A methionine on a helix of the target, an SCP2 sterol-binding domain-containing protein from an Alphaproteobacteria bacterium, lay at the heart of a largely nonpolar site. A 114-residue nanobody was modelled against this site. All structures and outcomes described here were computed predictions, and none was tested by experiment.

Target sequence: MYSVGMSLEDLQQKIMTKLSLAPPLGAKIKFDCGEDGLILLDGTGPAPVFSTGAAAEAEADTTMHCTAETLRGIAAGTTDPTLAYMTGSLRIEGSLGYALKLAGILGD

Starting nanobody: DVQLQESGGGLVQAGGSLRLSCAASGSFMSALAMGWWRQAPGKEREFVARIFGKTSYKLADSVKGRFTISIDSAENTLALQMNRLKPEDTAVYYCFAIDFWLYWGQGTQVTVSS

Here is the predicted structure of the unmutated complex.
């Protein structure tokens, strides 16, 4: 069944839009969606920068592990990120604060 | 380590009300998220309500319109106001809070008799 929800590419666009209207996130966040890919968001500069492939393996303050479906749900506001974390659908290595802050921004 | 302590549980008749409170050691009310889960005997834990960033509220569908979650800044506590209680609300209620780690309270029993 194909989802009509947000793709990972759409997620990157949503992050760019949201962060362009706010102060810099101040952190590097890695999205590990398993077979769906690895993306590094560098939110430490004046504008967010996304990296994929080998560049996405760089050091990050926080790594979010989840399926692409869970991440799409968080971004669409249909999956609560606090609940996803507490039930195990979203696993977080490193700072919970930065991860949940970003997830909250995405789902507002 | 942060410790959470619930209070306000007890026995109440169906249709009645209870107010649960959760206190943290020290000044914990700067947590990113706080809230409540419950567990009835023989059942898995069930989400009840949470506050994220002090401005974003979520309640389970089964309690919307009956329960209210809030932060009492004067008391430095998280509260759960439970109105129009039903026997199905009988459970141990656990407070949680998230800042760097996820912390759980010991639980407080709520029993709603028909």
């Amino acid at each position: 069944m194909y989802s009509v929800g947000m793709s990972l590419e759409d997620l990157q666009q949503k992050i760019m839009t949201k962060l362009s209207l706010a102060p810099p996130l101040g952190a590097k966040i890695k999205f590990d969606c398993g077979e769906d890919g690895l993306i590094l968001l560098d939110g430490t500069g004046p504008a967010p920068v996304f990296s994929t492939g080998a560049a996405a393996e760089a050091e990050a303050d926080t790594t979010m592990h989840c399926t692409a479906e869970t991440l799409r749900g968080i971004a669409a506001g249909t999956t609560d990120p606090t609940l996803a974390y507490m039930t195990g659908s979203l696993r977080i290595e490193g700072s919970l604060g930065y991860a949940l802050k970003l997830a909250g921004i995405l789902g507002d | 380590d942060v410790q959470l302590q619930e209070s306000g549980g007890g026995l109440v008749q169906a249709g009645g009300s209870l107010r649960l409170s959760c206190a943290a050691s020290g000044s914990f009310m700067s947590a990113l998220a706080m809230g409540w889960w419950r567990q009835a005997p023989g059942k898995e834990r069930e989400f009840v309500a949470r506050i994220f960033g002090k401005t974003s509220y979520k309640l389970a569908d089964s309690v919307k319109g009956r329960f209210t979650i809030s932060i009492d800044s004067a008391e430095n506590t998280l509260a759960l106001q439970m109105n129009r209680l039903k026997p199905e609300d009988t459970a141990v209620y656990y407070c949680f809070a998230i800042d760097f780690w996820l912390y759980w309270g010991q639980g407080t029993q709520v029993t709603v008799s028909s």

Residues were numbered sequentially along each chain, without an antibody numbering scheme. The methionine, target M86, was surrounded by binder W37 and W104 from the framework and F96, I98 and L102 from CDR3, the third binding loop. Binder F47 lay against target L83, binder L32 and F52 met target L100, and binder R50 formed a salt bridge with target D80. Each mutant of the binder was compared with the parent sequence, meaning the best design up to that point.

## Mutant 1: F96S+F100Y

In CDR3, F96 rested on target T82 and M86, while F100 only grazed target L96. F96S+F100Y weakened predicted binding. The mutant could not be placed on the target with confidence. Serine may have left a gap beside the methionine, although the two substitutions could not be judged separately.

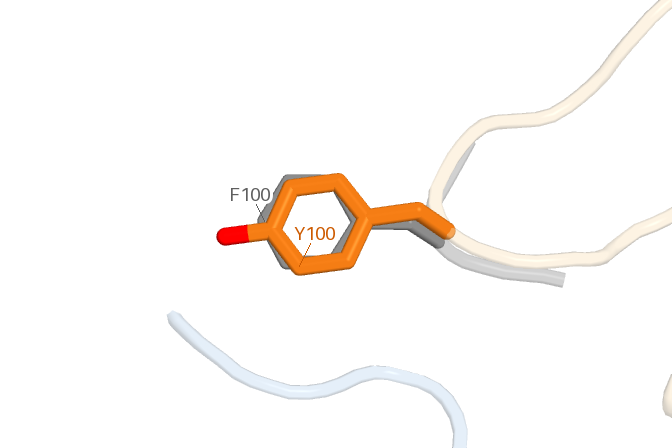
F100Y is overlaid on the parent pose, with the old side chain gray and the new one orange; target residues, blue in close-ups, are too distant to appear. Dashes in these pictures mark polar contacts in a single prediction; the text counts only contacts that most of the models share.

## Mutant 2: L32K+F96V

L32 in CDR1 touched target G97 and L100, and F96 touched target T82 and M86. Honestly, the L32K+F96V mutant looked like a step backward in the predictions. No reliable pose emerged. A charge beside a nonpolar patch, the loss of the aromatic ring, or both could have been responsible.

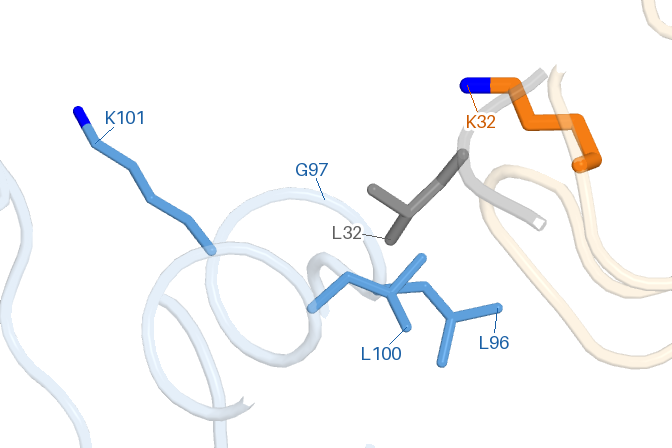
L32K is shown with target L96, G97, L100 and K101.

## Mutant 3: L32I+F96E

Isoleucine replaced the leucine next to target G97 and L100, and glutamate replaced the ring on target T82 and M86. The modelled binding of this variant was weaker than that of the parent sequence. Its placement was uncertain. Burying a carboxylate against methionine would probably be costly, but isoleucine's different branching might also have mattered.

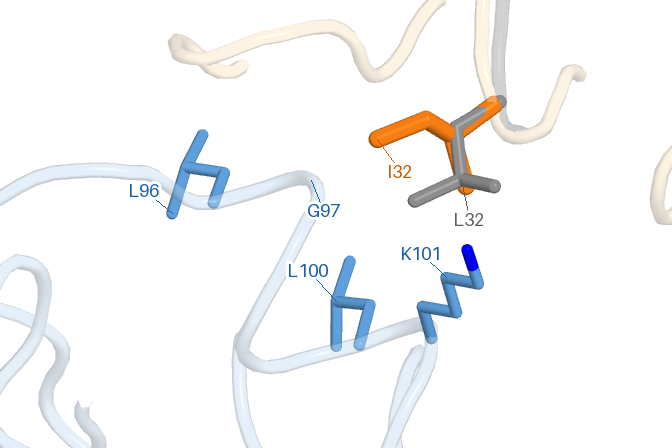
L32I is overlaid on the parent pose beside target L96, G97, L100 and K101.

## Mutant 4: L32A+F96H

The side chain facing target G97 and L100 was shortened to alanine, and the one facing target T82 and M86 became histidine. L32A+F96H weakened computed binding, and the starting design remained the parent sequence. Again there was no trustworthy pose. Serine, valine, glutamate and histidine all offer less nonpolar surface than phenylalanine, a plausible common cause, though each came with a second substitution.

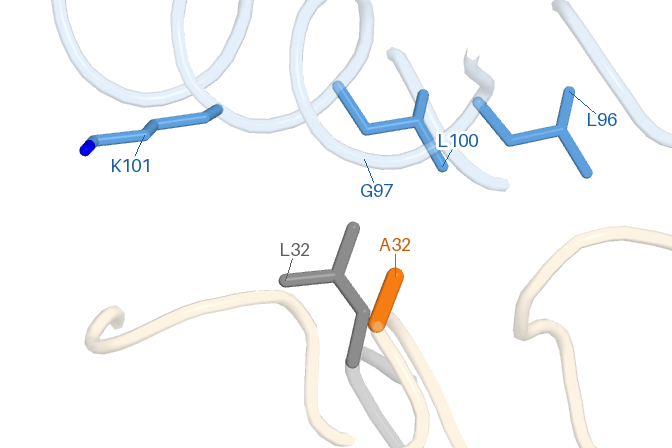
L32A is overlaid on the parent pose beside target L96, G97, L100 and K101.

## Mutant 5: W101G

Despite its size, W101 in CDR3 merely brushed target L96. The W101G mutant looked like an improvement in predicted binding and became the parent sequence. Glycine was just as marginal a contact, and binder L32 lost its contact with target L100, so the contacts did not explain the gain. Removing a bulky, little-used ring may have let the loop settle more easily.

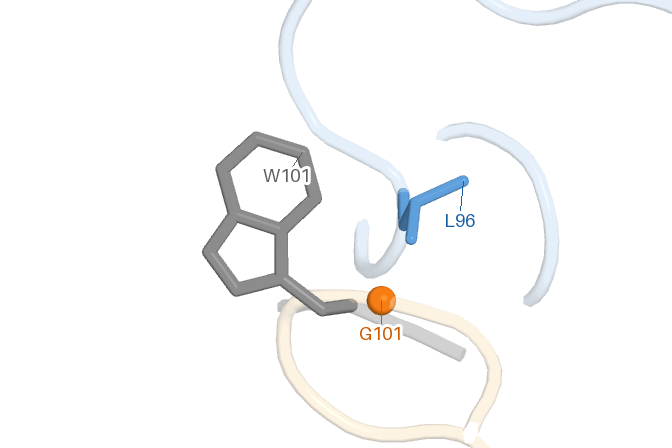
W101G is shown with target L96.

## Mutant 6: K58L

K58 in CDR2 lay against target D80. With leucine there, expected binding was on par with that of the parent sequence, which was retained. L58 still touched target D80, while binder W37 lost a contact with target T87. The lysine's charge apparently contributed little, despite the neighboring aspartate.

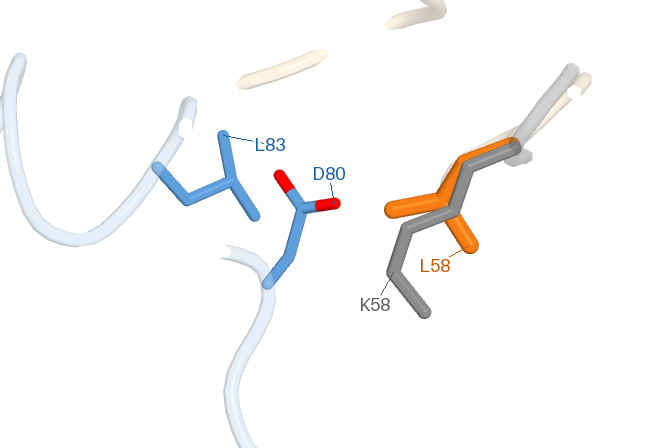
K58L is shown with target D80 and L83.

## Mutant 7: F96W+I98T

In the parent sequence, F96 met target M86, and its CDR3 neighbor I98 spanned target Y85, M86 and L96. F96W+I98T greatly weakened predicted binding. The complex could not be modelled confidently. Tryptophan may have crowded the methionine, or the smaller, more polar threonine may have covered the patch poorly.

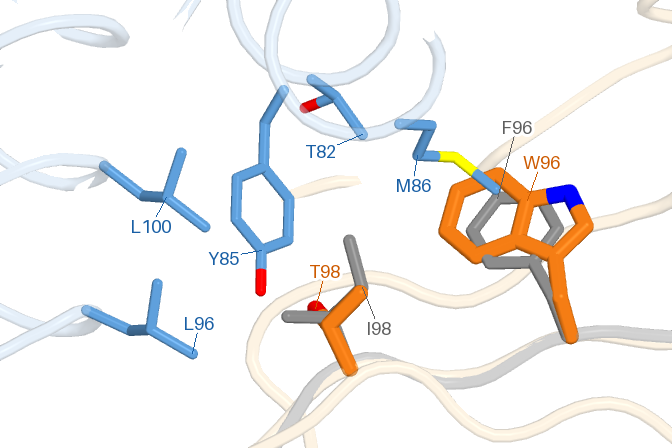
F96W+I98T is overlaid on the parent pose with target T82, Y85, M86, L96 and L100.

## Mutant 8: G101Q

Glutamine restored a side chain at binder position 101, where glycine scarcely reached target L96. In the predictions, the G101Q mutant looked like a wash, and glycine stayed. Q101 made the same glancing contact. The earlier gain therefore probably owed more to removing tryptophan than to glycine's special flexibility.

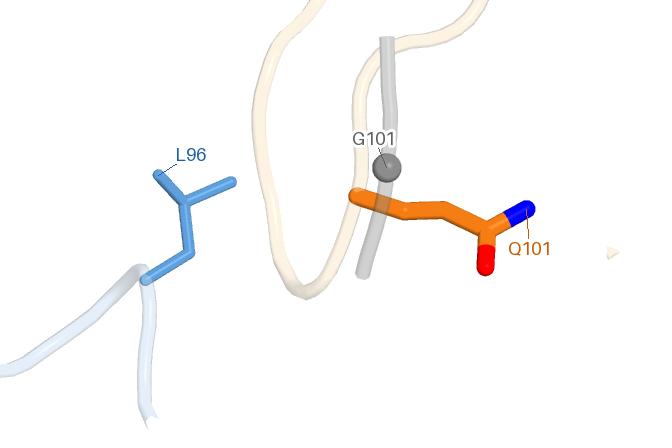
G101Q is shown with target L96.

## Mutant 9: F100Y+L102F

F100 skimmed target L96, whereas L102 sat against target M86. The computed binding of the F100Y+L102F variant was far weaker than that of the parent sequence. No dependable pose was found. A rigid ring may not have fitted where leucine had, but the added tyrosine hydroxyl could not be excluded as the cause.

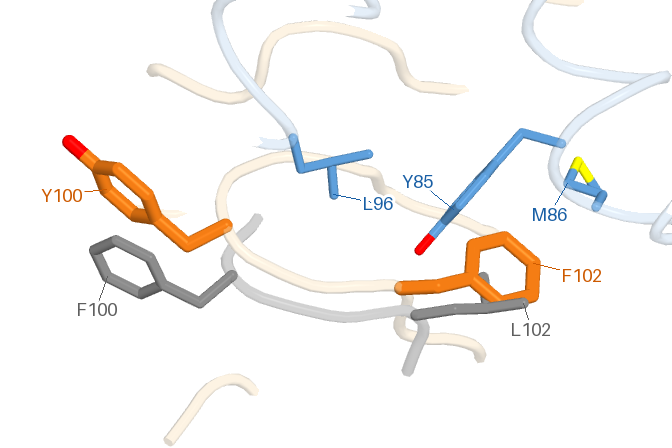
F100Y+L102F is shown with target Y85, M86 and L96.

## Mutant 10: G53F+K58L

In CDR2, G53 had no consistent contact with the target, and K58 touched target D80. G53F+K58L greatly improved predicted binding, and both substitutions were carried forward.

The new F53 lay across target L100 and K101, and L58 kept the contact with target D80. Binder F52 gained a contact with target P81, while binder W37 lost target T87. Because K58L alone had been neutral in the same parent sequence, G53F was the likely source of the gain. An aromatic ring can cover both a leucine and the hydrocarbon stem of a lysine, and this one probably extended the buried surface.

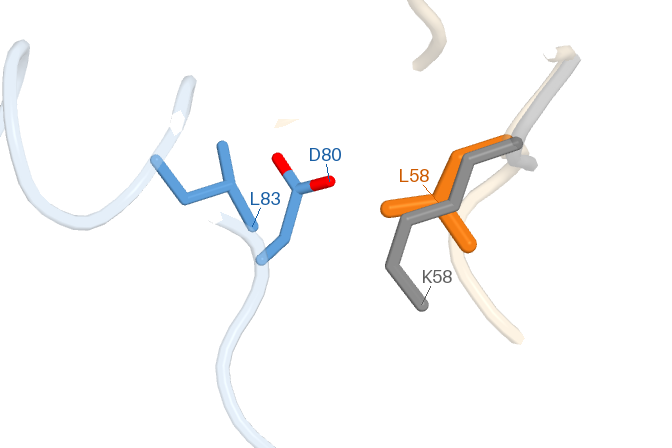
K58L is shown with target D80 and L83.

## Mutant 11: L32V+L58H

L32 now touched target L96 and G97, and L58 adjoined target D80. Honestly, the L32V+L58H mutant looked like a large step backward in modelled binding. Its position on the target was unresolved. The shorter valine may have fitted the helix less well, though histidine could have shared the blame.

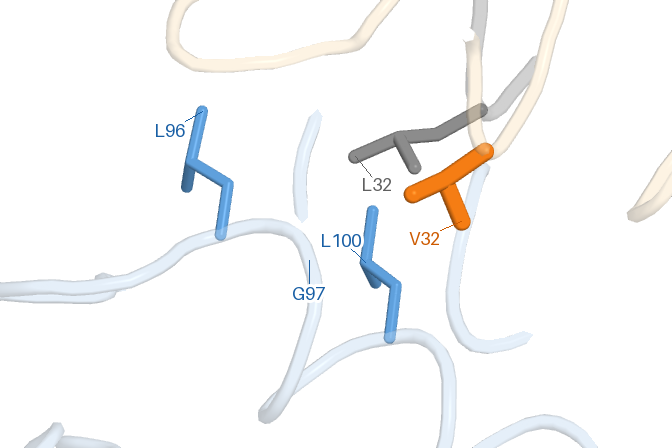
L32V is shown with target L96, G97 and L100.

## Mutant 12: F100Y+G101I

F100 and G101 both lay at the fringe of the interface, just reaching target L96. Predicted binding of the F100Y+G101I variant was much weaker than that of the parent sequence. Both new residues remained peripheral, so the contacts offered no explanation. A β-branched isoleucine might have strained the loop, but F100Y had also appeared in two earlier unfavorable pairs.

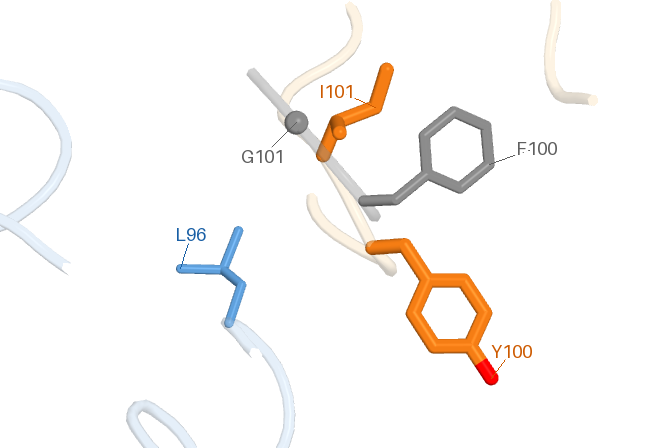
F100Y+G101I is shown with target L96.

## Mutant 13: D99K

This substitution reversed the charge of a CDR3 residue that only brushed target L96. D99K had no appreciable effect on computed binding, and the parent sequence was kept. Lysine made equally slight contact, suggesting that neither charge mattered much to the target here.

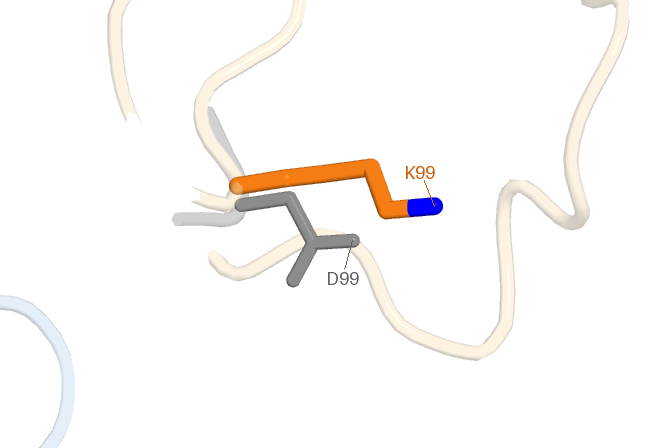
D99K is shown, with no target residue near enough to draw.

## Mutant 14: K54G+F100D

K54 in CDR2 made no lasting target contact, and F100 grazed target L96. The K54G+F100D mutant looked like an improvement in the predictions and became the parent sequence. G54 stayed clear of the target and D100 stayed at the margin, leaving the gain unexplained by contacts. Glycine may have eased the turn beside binder F53, or aspartate may have suited a peripheral position better than phenylalanine.

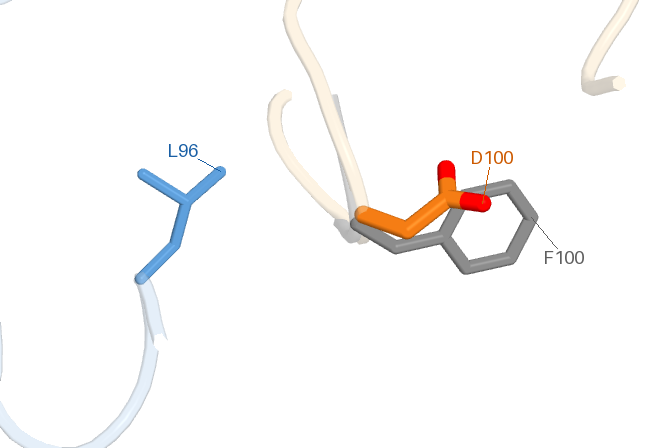
F100D is shown with target L96.

## Mutant 15: M34T+D99K

M34 in CDR1 had no stable contact with the target, and D99 barely reached target L96. The modelled binding of the M34T+D99K variant was stronger than that of the parent sequence, so both substitutions were adopted.

Neither new side chain gained a contact, but binder A33 now rested on target T82. Threonine may have shifted its neighbor toward the target. The earlier neutrality of D99K fitted this reading, although that comparison used a different parent sequence and M34T was never tested alone.

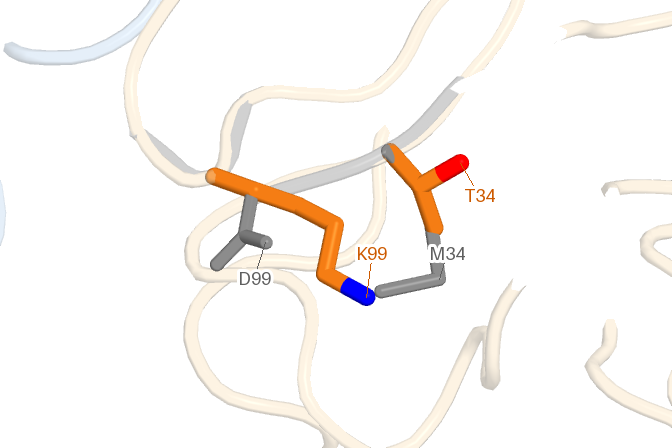
M34T+D99K is shown, with no target residue near enough to draw.

## Mutant 16: T55R

T55 in CDR2 had no regular partner on the target. T55R left predicted binding essentially unchanged and was not retained. Arginine found no partner either, and its extra length and charge were presumably accommodated in solvent.

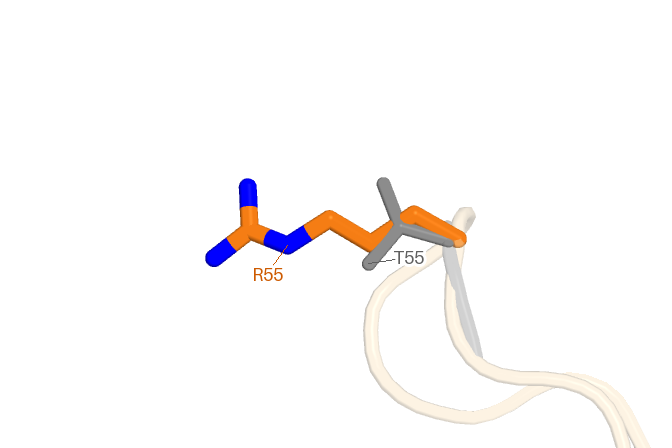
T55R is shown, with no target residue near enough to draw.

## Mutant 17: L32V+F52Y

L32 covered target L96, G97 and L100, while F52 in CDR2 lay on target L100 and G104. The L32V+F52Y mutant looked like a major step backward in expected binding and was set aside.

V32 kept only target L100. Y52 preserved the ring's contacts and added hydrogen bonds to the backbone of target L100 and G104. Such bonds must repay the cost of removing water from polar groups, so they need not be a net gain. Lost packing at binder position 32 was a plausible cause, since both mutants containing L32V fared much worse, but neither isolated it.

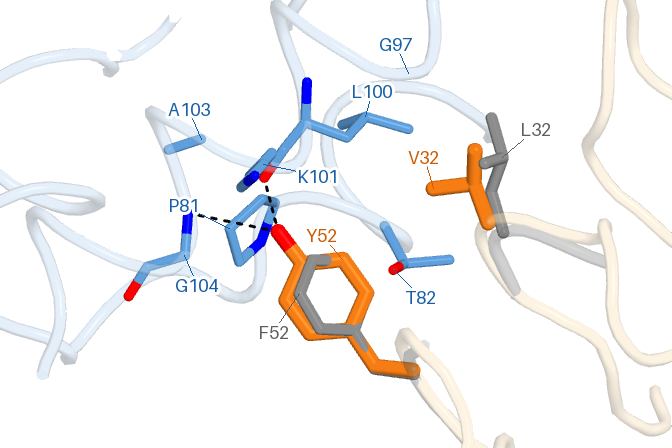
L32V+F52Y is shown with target P81, T82, G97, L100, K101, A103 and G104.

## The resulting design

Mutant 15 was the best overall, with predicted binding far better than that of the starting nanobody. It carried M34T+G53F+K54G+K58L+D99K+F100D+W101G, and its interface was modelled with confidence.

Final nanobody: DVQLQESGGGLVQAGGSLRLSCAASGSFMSALATGWWRQAPGKEREFVARIFFGTSYLLADSVKGRFTISIDSAENTLALQMNRLKPEDTAVYYCFAIKDGLYWGQGTQVTVSS

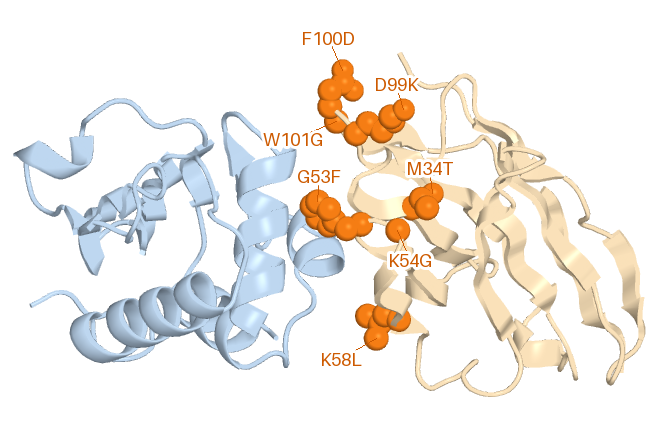
The whole final complex is shown with the target pale blue, the binder pale orange and the side chains that differ from the start as orange spheres.

The predictions favored a binder that enclosed target M86 with nonpolar side chains: W37, F96, I98, L102 and W104. Beside this core, binder W37 and F47 covered target L83, binder A33 touched target T82, and binder R50 supplied a positive partner for target D80. At binder position 58, leucine served as well as lysine. On the helix bearing target L100, the favored arrangement was binder L32 with phenylalanines at 52 and 53, the latter accompanying the largest gain.

At the edge of CDR3, the predictions accepted either charge at position 99 and aspartate at 100, and preferred glycine or glutamine to tryptophan at 101. The changes to avoid were replacements of binder L32, F96, I98 or L102, along with the pairs containing F100Y, G101I, L58H or F52Y, although all of that evidence came from double substitutions. Overall, the predictions favored preserving the close nonpolar fit around the methionine and extending aromatic cover over target L100 and K101.